# Fitting a minibinder to a MarR family regulator

A site that mixes nonpolar side chains, charged groups and exposed backbone poses a chemical problem: a binder must cover the greasy surface without stripping water from polar groups and leaving them unpartnered. Here the site belongs to a MarR family transcriptional regulator from Eubacteriales, and the binder is a helical protein of 84 residues.

Target sequence: MFNNKIFRNTQSYLEKVLKAYDLSSGTYPYLFILEKNEGISQIQISKEIGNDKAMSARTINKLIEGDFVYRKQDEKDCRAYKLYLTPKAKEIIPEIHEEIQFVINLITEDLSEEEKSATMESLKKIFERTQSLRKMEEL

Starting binder: GLTRRERRRVRREFRERAGPEGYAMMRFRARRFEDILQSEDADSPDAQSEAIFLYLLNRALAAAYGFDFESPEEAVEFFQAMAE

Structure prediction before any mutation:
């Protein structure tokens, strides 16, 4: 049975950080997808997140209410919406990135560069092998 | 490794236990993890630290909902199923 108090404490800390910005684990991924893809359609972000349209719409509405996101109706398709970050979100996202980076450094600070590189190399090999097996199965 | 049917089944099971928000977080982290591993600067210290961080956090998230792995291989395969 895997039990790691460090990882549980890290997750709890990240939830606390997000809560201080009126965000949660359910809303924060939307902001970071938008950071890379402003103007993405509401349908497309639902697909990226993996939630159905109703759940995504509810989450987007929470973000609009919190002044993190605004949407514009698509001129060519009045039933489609494009999503954008507000100035508030653009100011806050770098602060959240800094908080996440602090946690990353805290968790990995006792690992030497050699240990990090070795761990990364191992994960790369595993990822490439499992991806290759999956591709062969798709045929 | 997991077959296509098994990958669909584990996605469904995880979503049922963790809810749509837990599933979204797992998927977001898994996709970011894959992006880092495939990037041209994957060997940079920041990229390595983030990839390790995402892997460990997703293992913890999975464990919180009863998905424990005996090896890194099992964990990575599970995360790939979520990222799919």
């Amino acid at each position: 049975m895997f039990n790691n108090k460090i990882f549980r404490n890290t997750q709890s800390y990240l939830e606390k950080v997000l809560k201080a910005y009126d965000l949660s684990s359910g809303t924060y991924p939307y902001l970071f997808i938008l950071e890379k893809n402003e103007g993405i359609s509401q349908i497309q972000i639902s697909k990226e997140i993996g939630n159905d349209k109703a759940m995504s719409a509810r989450t987007i509405n929470k973000l609009i209410e919190g002044d993190f996101v605004y949407r514009k109706q698509d001129e060519k398709d009045c039933r489609a919406y494009k999503l954008y970050l507000t100035p508030k979100a653009k100011e806050i996202i770098p602060e959240i990135h800094e908080e996440i980076q602090f946690v990353i450094n805290l968790i990995t600070e006792d690992l030497s560069e050699e240990e990090k590189s070795a761990t990364m190399e191992s994960l790369k090999k595993i990822f490439e092998r499992t991806q290759s097996l999956r591709k062969m199965e798709e045929l | 490794g997991l077959t296509r049917r098994e990958r669909r089944r584990v996605r469904r099971e995880f979503r049922e236990r963790a809810g749509p928000e837990g599933y979204a977080m797992m998927r977001f982290r898994a996709r970011r993890f894959e992006d880092i591993l495939q990037s041209e600067d994957a060997d940079s210290p920041d990229a390595q630290s983030e990839a390790i961080f995402l892997y460990l956090l997703n293992r913890a998230l999975a464990a919180a909902y009863g998905f424990d792995f005996e090896s890194p291989e099992e964990a990575v395969e599970f995360f790939q199923a979520m990222a799919e």

Every structure and binding outcome described here comes from computation, not experiment. Each variant is built on the current lead, the best design so far, and compared with it.

## 1. M25G + Q80V

Together, M25G + Q80V are predicted to stabilize the complex and are carried forward. In helix 2, glycine gives up most of methionine's packing against target Ser25 and Pro29. In helix 4, valine still rests against target Phe127 and Thr130, without glutamine's hydrogen bonds. Binder Phe28 also reaches target Ile33, suggesting that helix 2 settles differently, but neither swap can be credited alone.

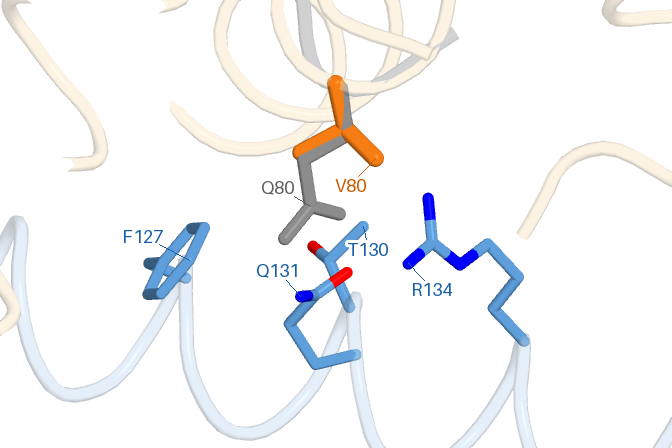
Q80V beside target Phe127, Thr130, Gln131 and Arg134, with the old side chain gray, the new one orange and target residues blue. Throughout, dashed lines are the polar contacts of just the one model drawn; the description keeps to bonds found in a majority of the models.

## 2. T3S + D43K

T3S + D43K leave predicted binding essentially unchanged, and the current lead stands. Serine, like threonine, only grazes target Glu137. Lysine removes the salt bridge from binder Asp43 to target Lys124, suggesting that this loop's charge pair is dispensable.

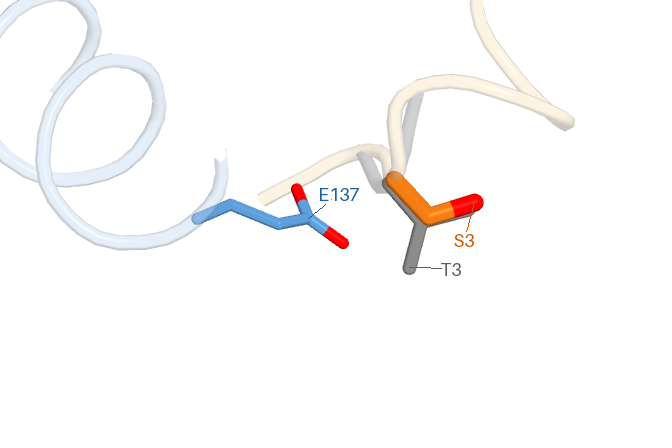
T3S near target Glu137.

## 3. L61M

Predicted binding is improved by L61M, which joins the current lead. Both side chains lie against target Gln11 from helix 3. Flexible, unbranched methionine may fit there more comfortably, although the contacts do not explain the gain.

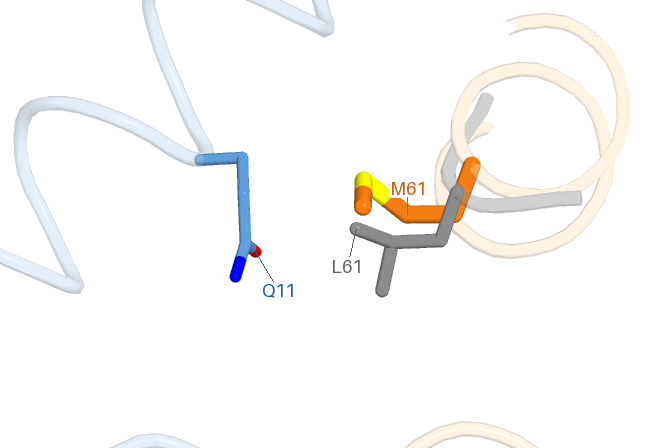
L61M beside target Gln11.

## 4. E21D + R27Q

E21D + R27Q are predicted to destabilize the complex severely and are discarded. Both shorten helix 2 side chains. Aspartate loses glutamate's packing against target Gly26, while glutamine loses arginine's hydrogen bond to the target Glu48 backbone and its packing against target Gly50. Reach probably matters, though the cost cannot be divided between the swaps.

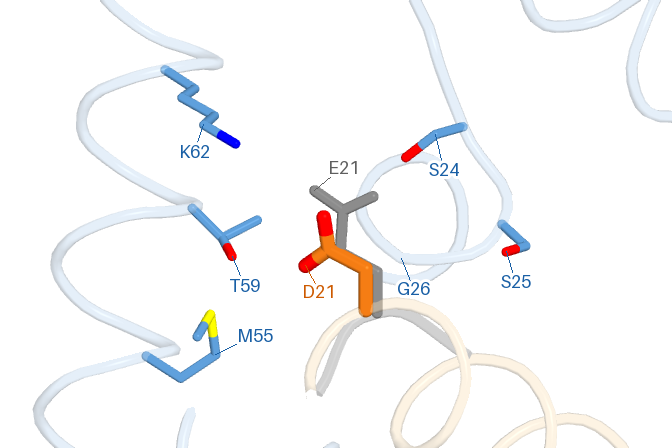
E21D with target Ser24, Ser25, Gly26, Met55, Thr59 and Lys62.

## 5. D43N

With D43N, predicted binding is about the same, so aspartate stays. The loop's salt bridge to target Lys124 becomes a hydrogen bond from a neutral amide. Together with variant 2, this suggests that the negative charge contributes little.

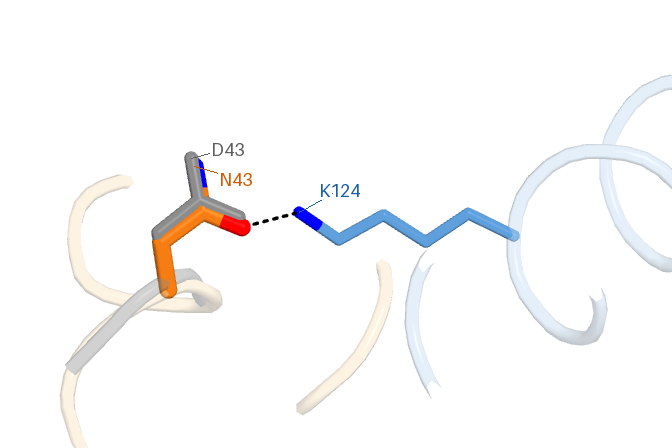
D43N beside target Lys124.

## 6. S49K

S49K reduces predicted binding and is dropped. In helix 3, serine touches target Thr108 and hydrogen-bonds to target Lys116. Lysine keeps the former contact but bonds to target Asn105 instead. A long, positive side chain is plausibly a poor neighbor for the target's lysine.

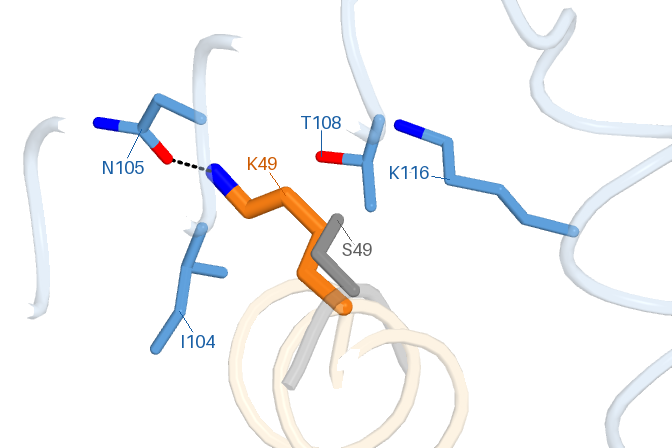
S49K among target Ile104, Asn105, Thr108 and Lys116.

## 7. P72E

P72E makes no appreciable difference to predicted binding and is not retained. Proline in helix 4 only brushes target Ile126, whereas glutamate hydrogen-bonds to target Ser122. The new bond may merely replace bonds to water.

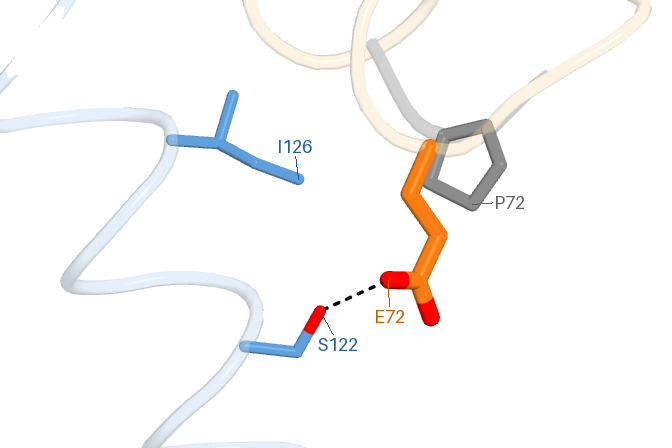
P72E near target Ser122 and Ile126.

## 8. E16R

Predicted binding is effectively unchanged by E16R, so the current lead remains. Neither side chain makes a lasting target contact from helix 1, which probably explains why reversing the charge is tolerated.

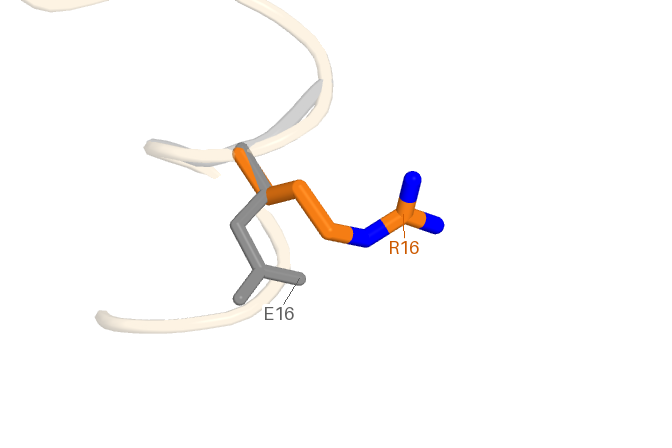
E16R, with no target residue close enough to draw.

## 9. E50V

E50V is predicted to destabilize the complex greatly and is rejected. Valine, like glutamate, lies against target Ile104, so the contacts offer little explanation. Its lower helix propensity may strain helix 3, or the lost charge may matter.

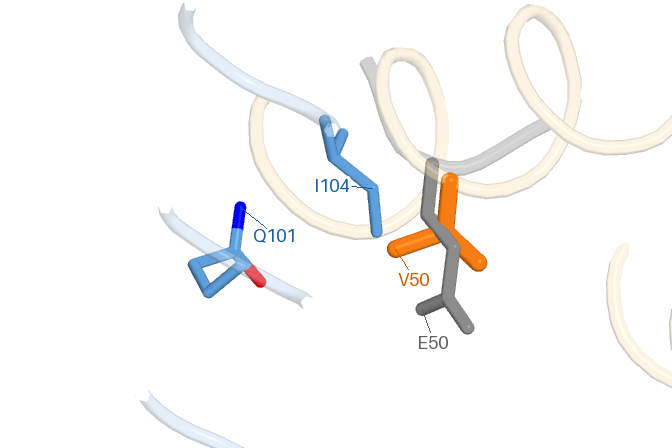
E50V beside target Gln101 and Ile104.

## 10. E84Y

E84Y sharply reduces predicted binding, and glutamate stays at the binder's C terminus. Tyrosine lies against target Arg134 and Glu138 and hydrogen-bonds to the latter, but forfeits the salt bridge to that arginine. The charge pair appears more valuable than the added aromatic surface.

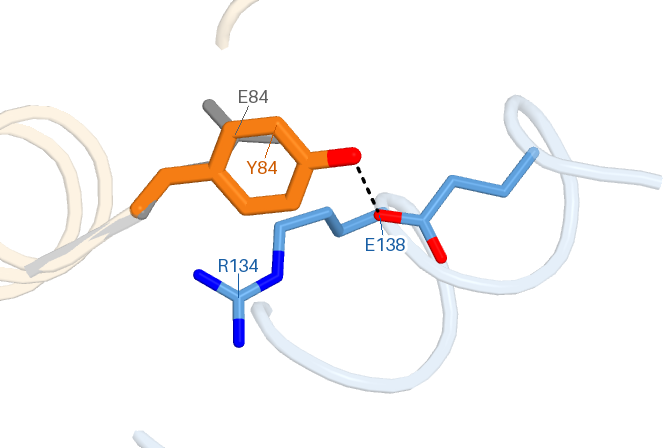
E84Y beside target Arg134 and Glu138.

## 11. R29L

R29L is predicted to destabilize the complex and is set aside. Arginine only skims target Tyr28, and leucine has no persistent partner. Elsewhere in helix 2, binder Tyr23 and Arg27 lose their packing against target Gly50, and Arg27 loses its bond to the target Glu48 backbone. The cost may therefore be indirect, through helix placement.

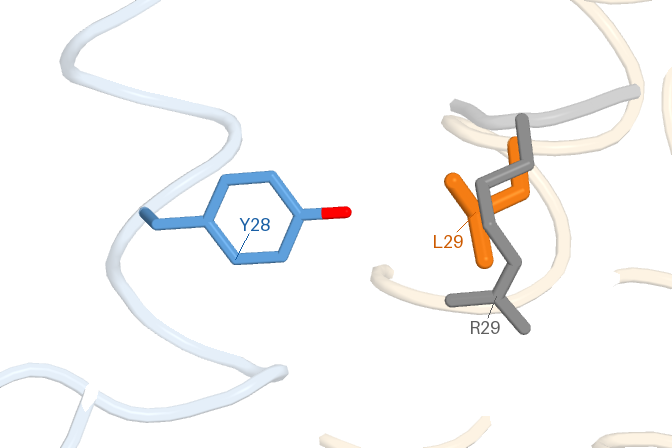
R29L near target Tyr28.

## 12. I52L

Predicted binding is greatly reduced by I52L, so isoleucine remains. From helix 3 it nestles among target Leu111, Lys116 and Thr119, whereas leucine rests only against target Thr108. Hydrogen bonds from binder Arg15 and Arg27 also disappear. Since the swapped side chains are isomers, the position of the branch probably determines the fit.

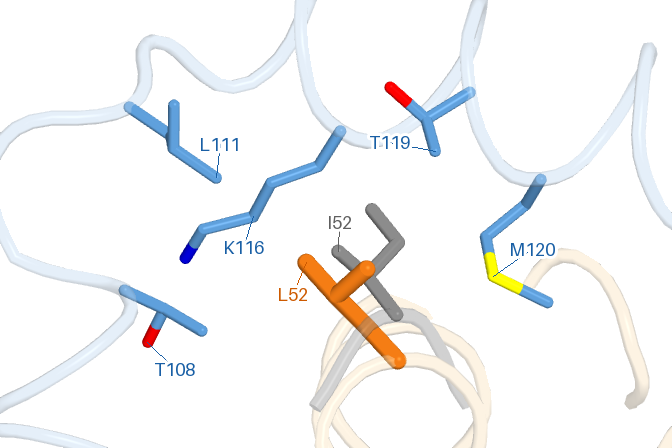
I52L among target Thr108, Leu111, Lys116, Thr119 and Met120.

## 13. A60D

A60D is predicted to stabilize the complex and enters the current lead. In helix 3, alanine's packing against target Phe7 gives way to glancing contact with target Arg8 and Gln11. Meanwhile, binder Glu21 gains a hydrogen bond to target Thr59, binder Arg29 bonds to the target Ser25 backbone, and binder Ala24 meets target Ile49. Better seating of helix 2 may contribute, as may attraction to target Arg8, although no salt bridge to it appears.

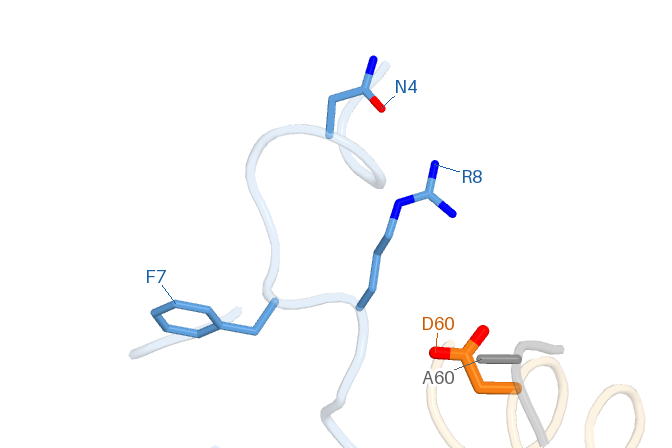
A60D near target Asn4, Phe7 and Arg8.

## 14. V76E

With V76E, predicted binding is reduced, and valine is kept. Valine in helix 4 covers target Ile126 and Phe127; glutamate touches target Leu123 and Ile126 and bonds to the target Phe127 backbone. That bond probably cannot repay the cost of placing a charge on nonpolar surface.

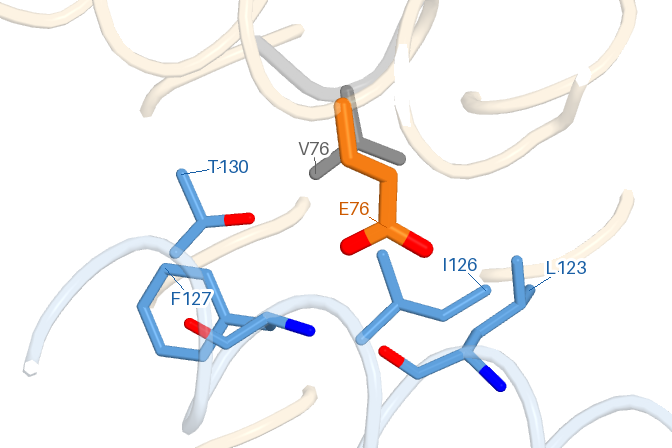
V76E among target Leu123, Ile126, Phe127 and Thr130.

## 15. R7E + E50Q

R7E + E50Q are predicted to destabilize the complex, and neither is adopted. In helix 1, glutamate turns a like-charge encounter with target Arg134 into a salt bridge, but sacrifices the bridge to target Glu137. Binder Gln50 largely loses contact with target Ile104. Either swap could be responsible.

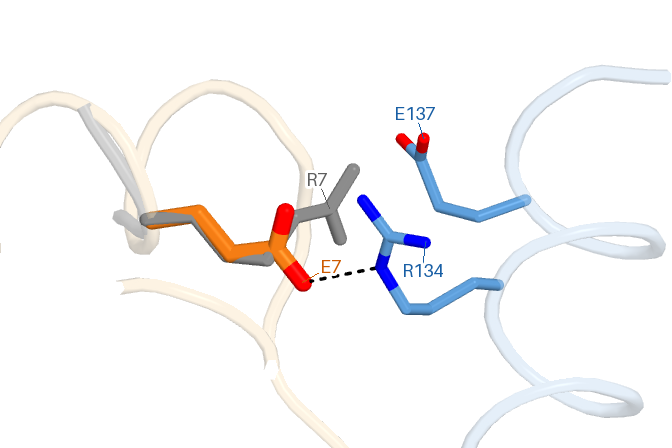
R7E beside target Arg134 and Glu137.

## 16. F28L + L37E

F28L + L37E reduce predicted binding drastically and are discarded. Binder Leu28 retains target Pro29 and Phe32 but misses target Tyr28 and Ile33, which the aromatic ring reaches. Binder Glu37 leaves target Leu123 and meets target Lys124, while bringing charge against target Met120 and Phe127. Both swaps plausibly weaken the nonpolar face of helix 2, but neither is isolated.

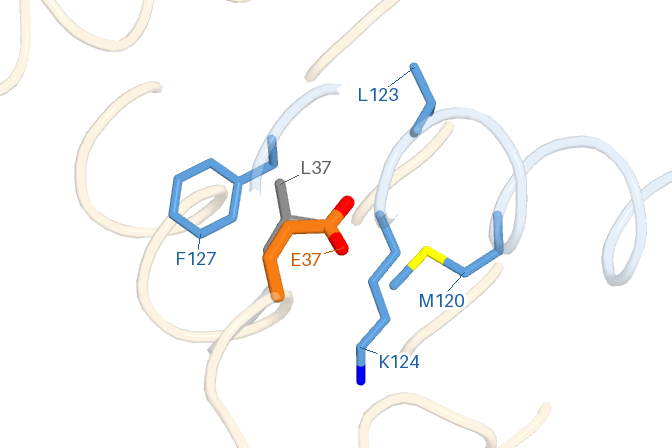
L37E among target Met120, Leu123, Lys124 and Phe127.

## 17. E34L

E34L is predicted to destabilize the complex, so the current lead holds. Both side chains meet target Phe127 from helix 2, leaving no clear local explanation. Binder Glu21 and Arg29 lose their hydrogen bonds to target Thr59 and Ser25, respectively, which may indicate a shifted helix.

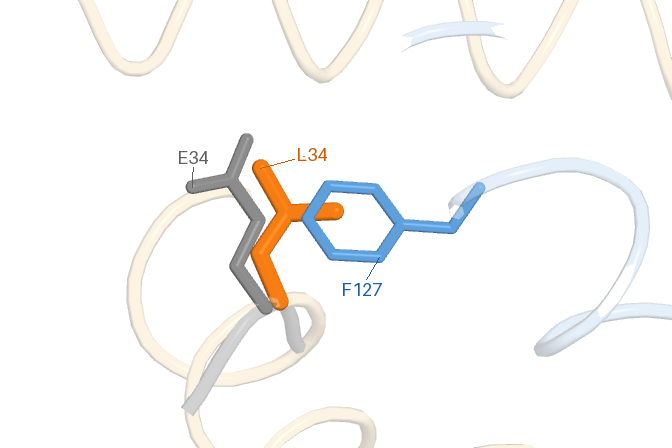
E34L beside target Phe127.

## 18. L57I

L57I leaves predicted binding nearly unchanged and is not carried forward. Isoleucine keeps contact with target Thr10 and Leu14 but loses target Gln11. This helix 3 position appears less sensitive to branching than binder position 52.

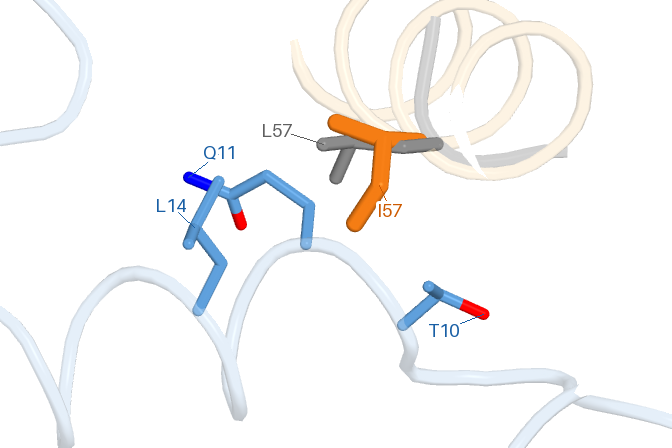
L57I with target Thr10, Gln11 and Leu14.

## 19. S49Q

Predicted binding is reduced by S49Q, and serine stays. Glutamine lies against target Thr108 and Lys116, but hydrogen-bonds to the threonine instead of the lysine. Since both neutral glutamine and positive lysine lose serine's bond, size and bonding geometry seem a better explanation than charge alone.

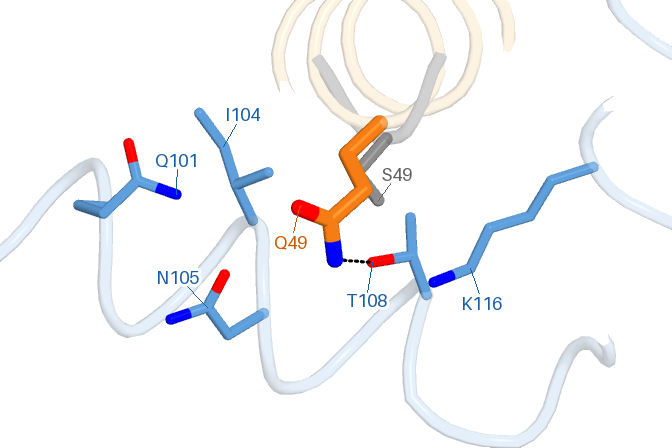
S49Q among target Gln101, Ile104, Asn105, Thr108 and Lys116.

## The resulting design

The best design is variant 13, which carries M25G + A60D + L61M + Q80V. Its predicted binding is greatly improved over the start, and its interface is modelled with confidence.

Final binder: GLTRRERRRVRREFRERAGPEGYAGMRFRARRFEDILQSEDADSPDAQSEAIFLYLLNRDMAAAYGFDFESPEEAVEFFVAMAE

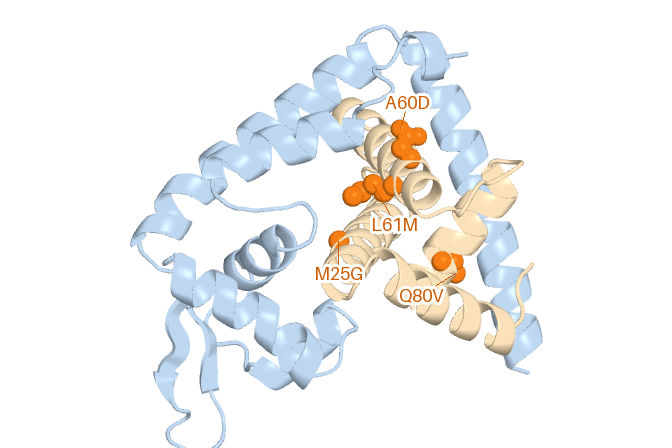
The final complex, with the target pale blue, the binder pale orange and side chains that differ from the start as orange spheres.

## What this target wants from a binder

The predictions favor a closely fitted nonpolar core: isoleucine at binder position 52 against target Leu111 and Thr119, and valine at 76 against target Ile126 and Phe127. Paired swaps also support binder Phe28 and Leu37, and the combination of Gly25 and Val80, without establishing their separate contributions. Near the target's N terminus, binder Asp60 and Met61 are favored.

Around this core, the predictions favor polar groups of the proper reach: small binder Ser49 for target Lys116, acidic binder Glu84 for target Arg134 and, judged as a pair, the long binder side chains Glu21 and Arg27. Binder positions 3, 16, 43, 57 and 72 tolerate the swaps tried.

The computed outcomes argue against adding charge to the core, lengthening binder Ser49, moving the branch of binder Ile52, or replacing binder Arg29, Glu34 or Glu50 with the nonpolar residues tried. A new hydrogen bond or salt bridge does not by itself ensure better predicted binding; it must be weighed against what the swap displaces.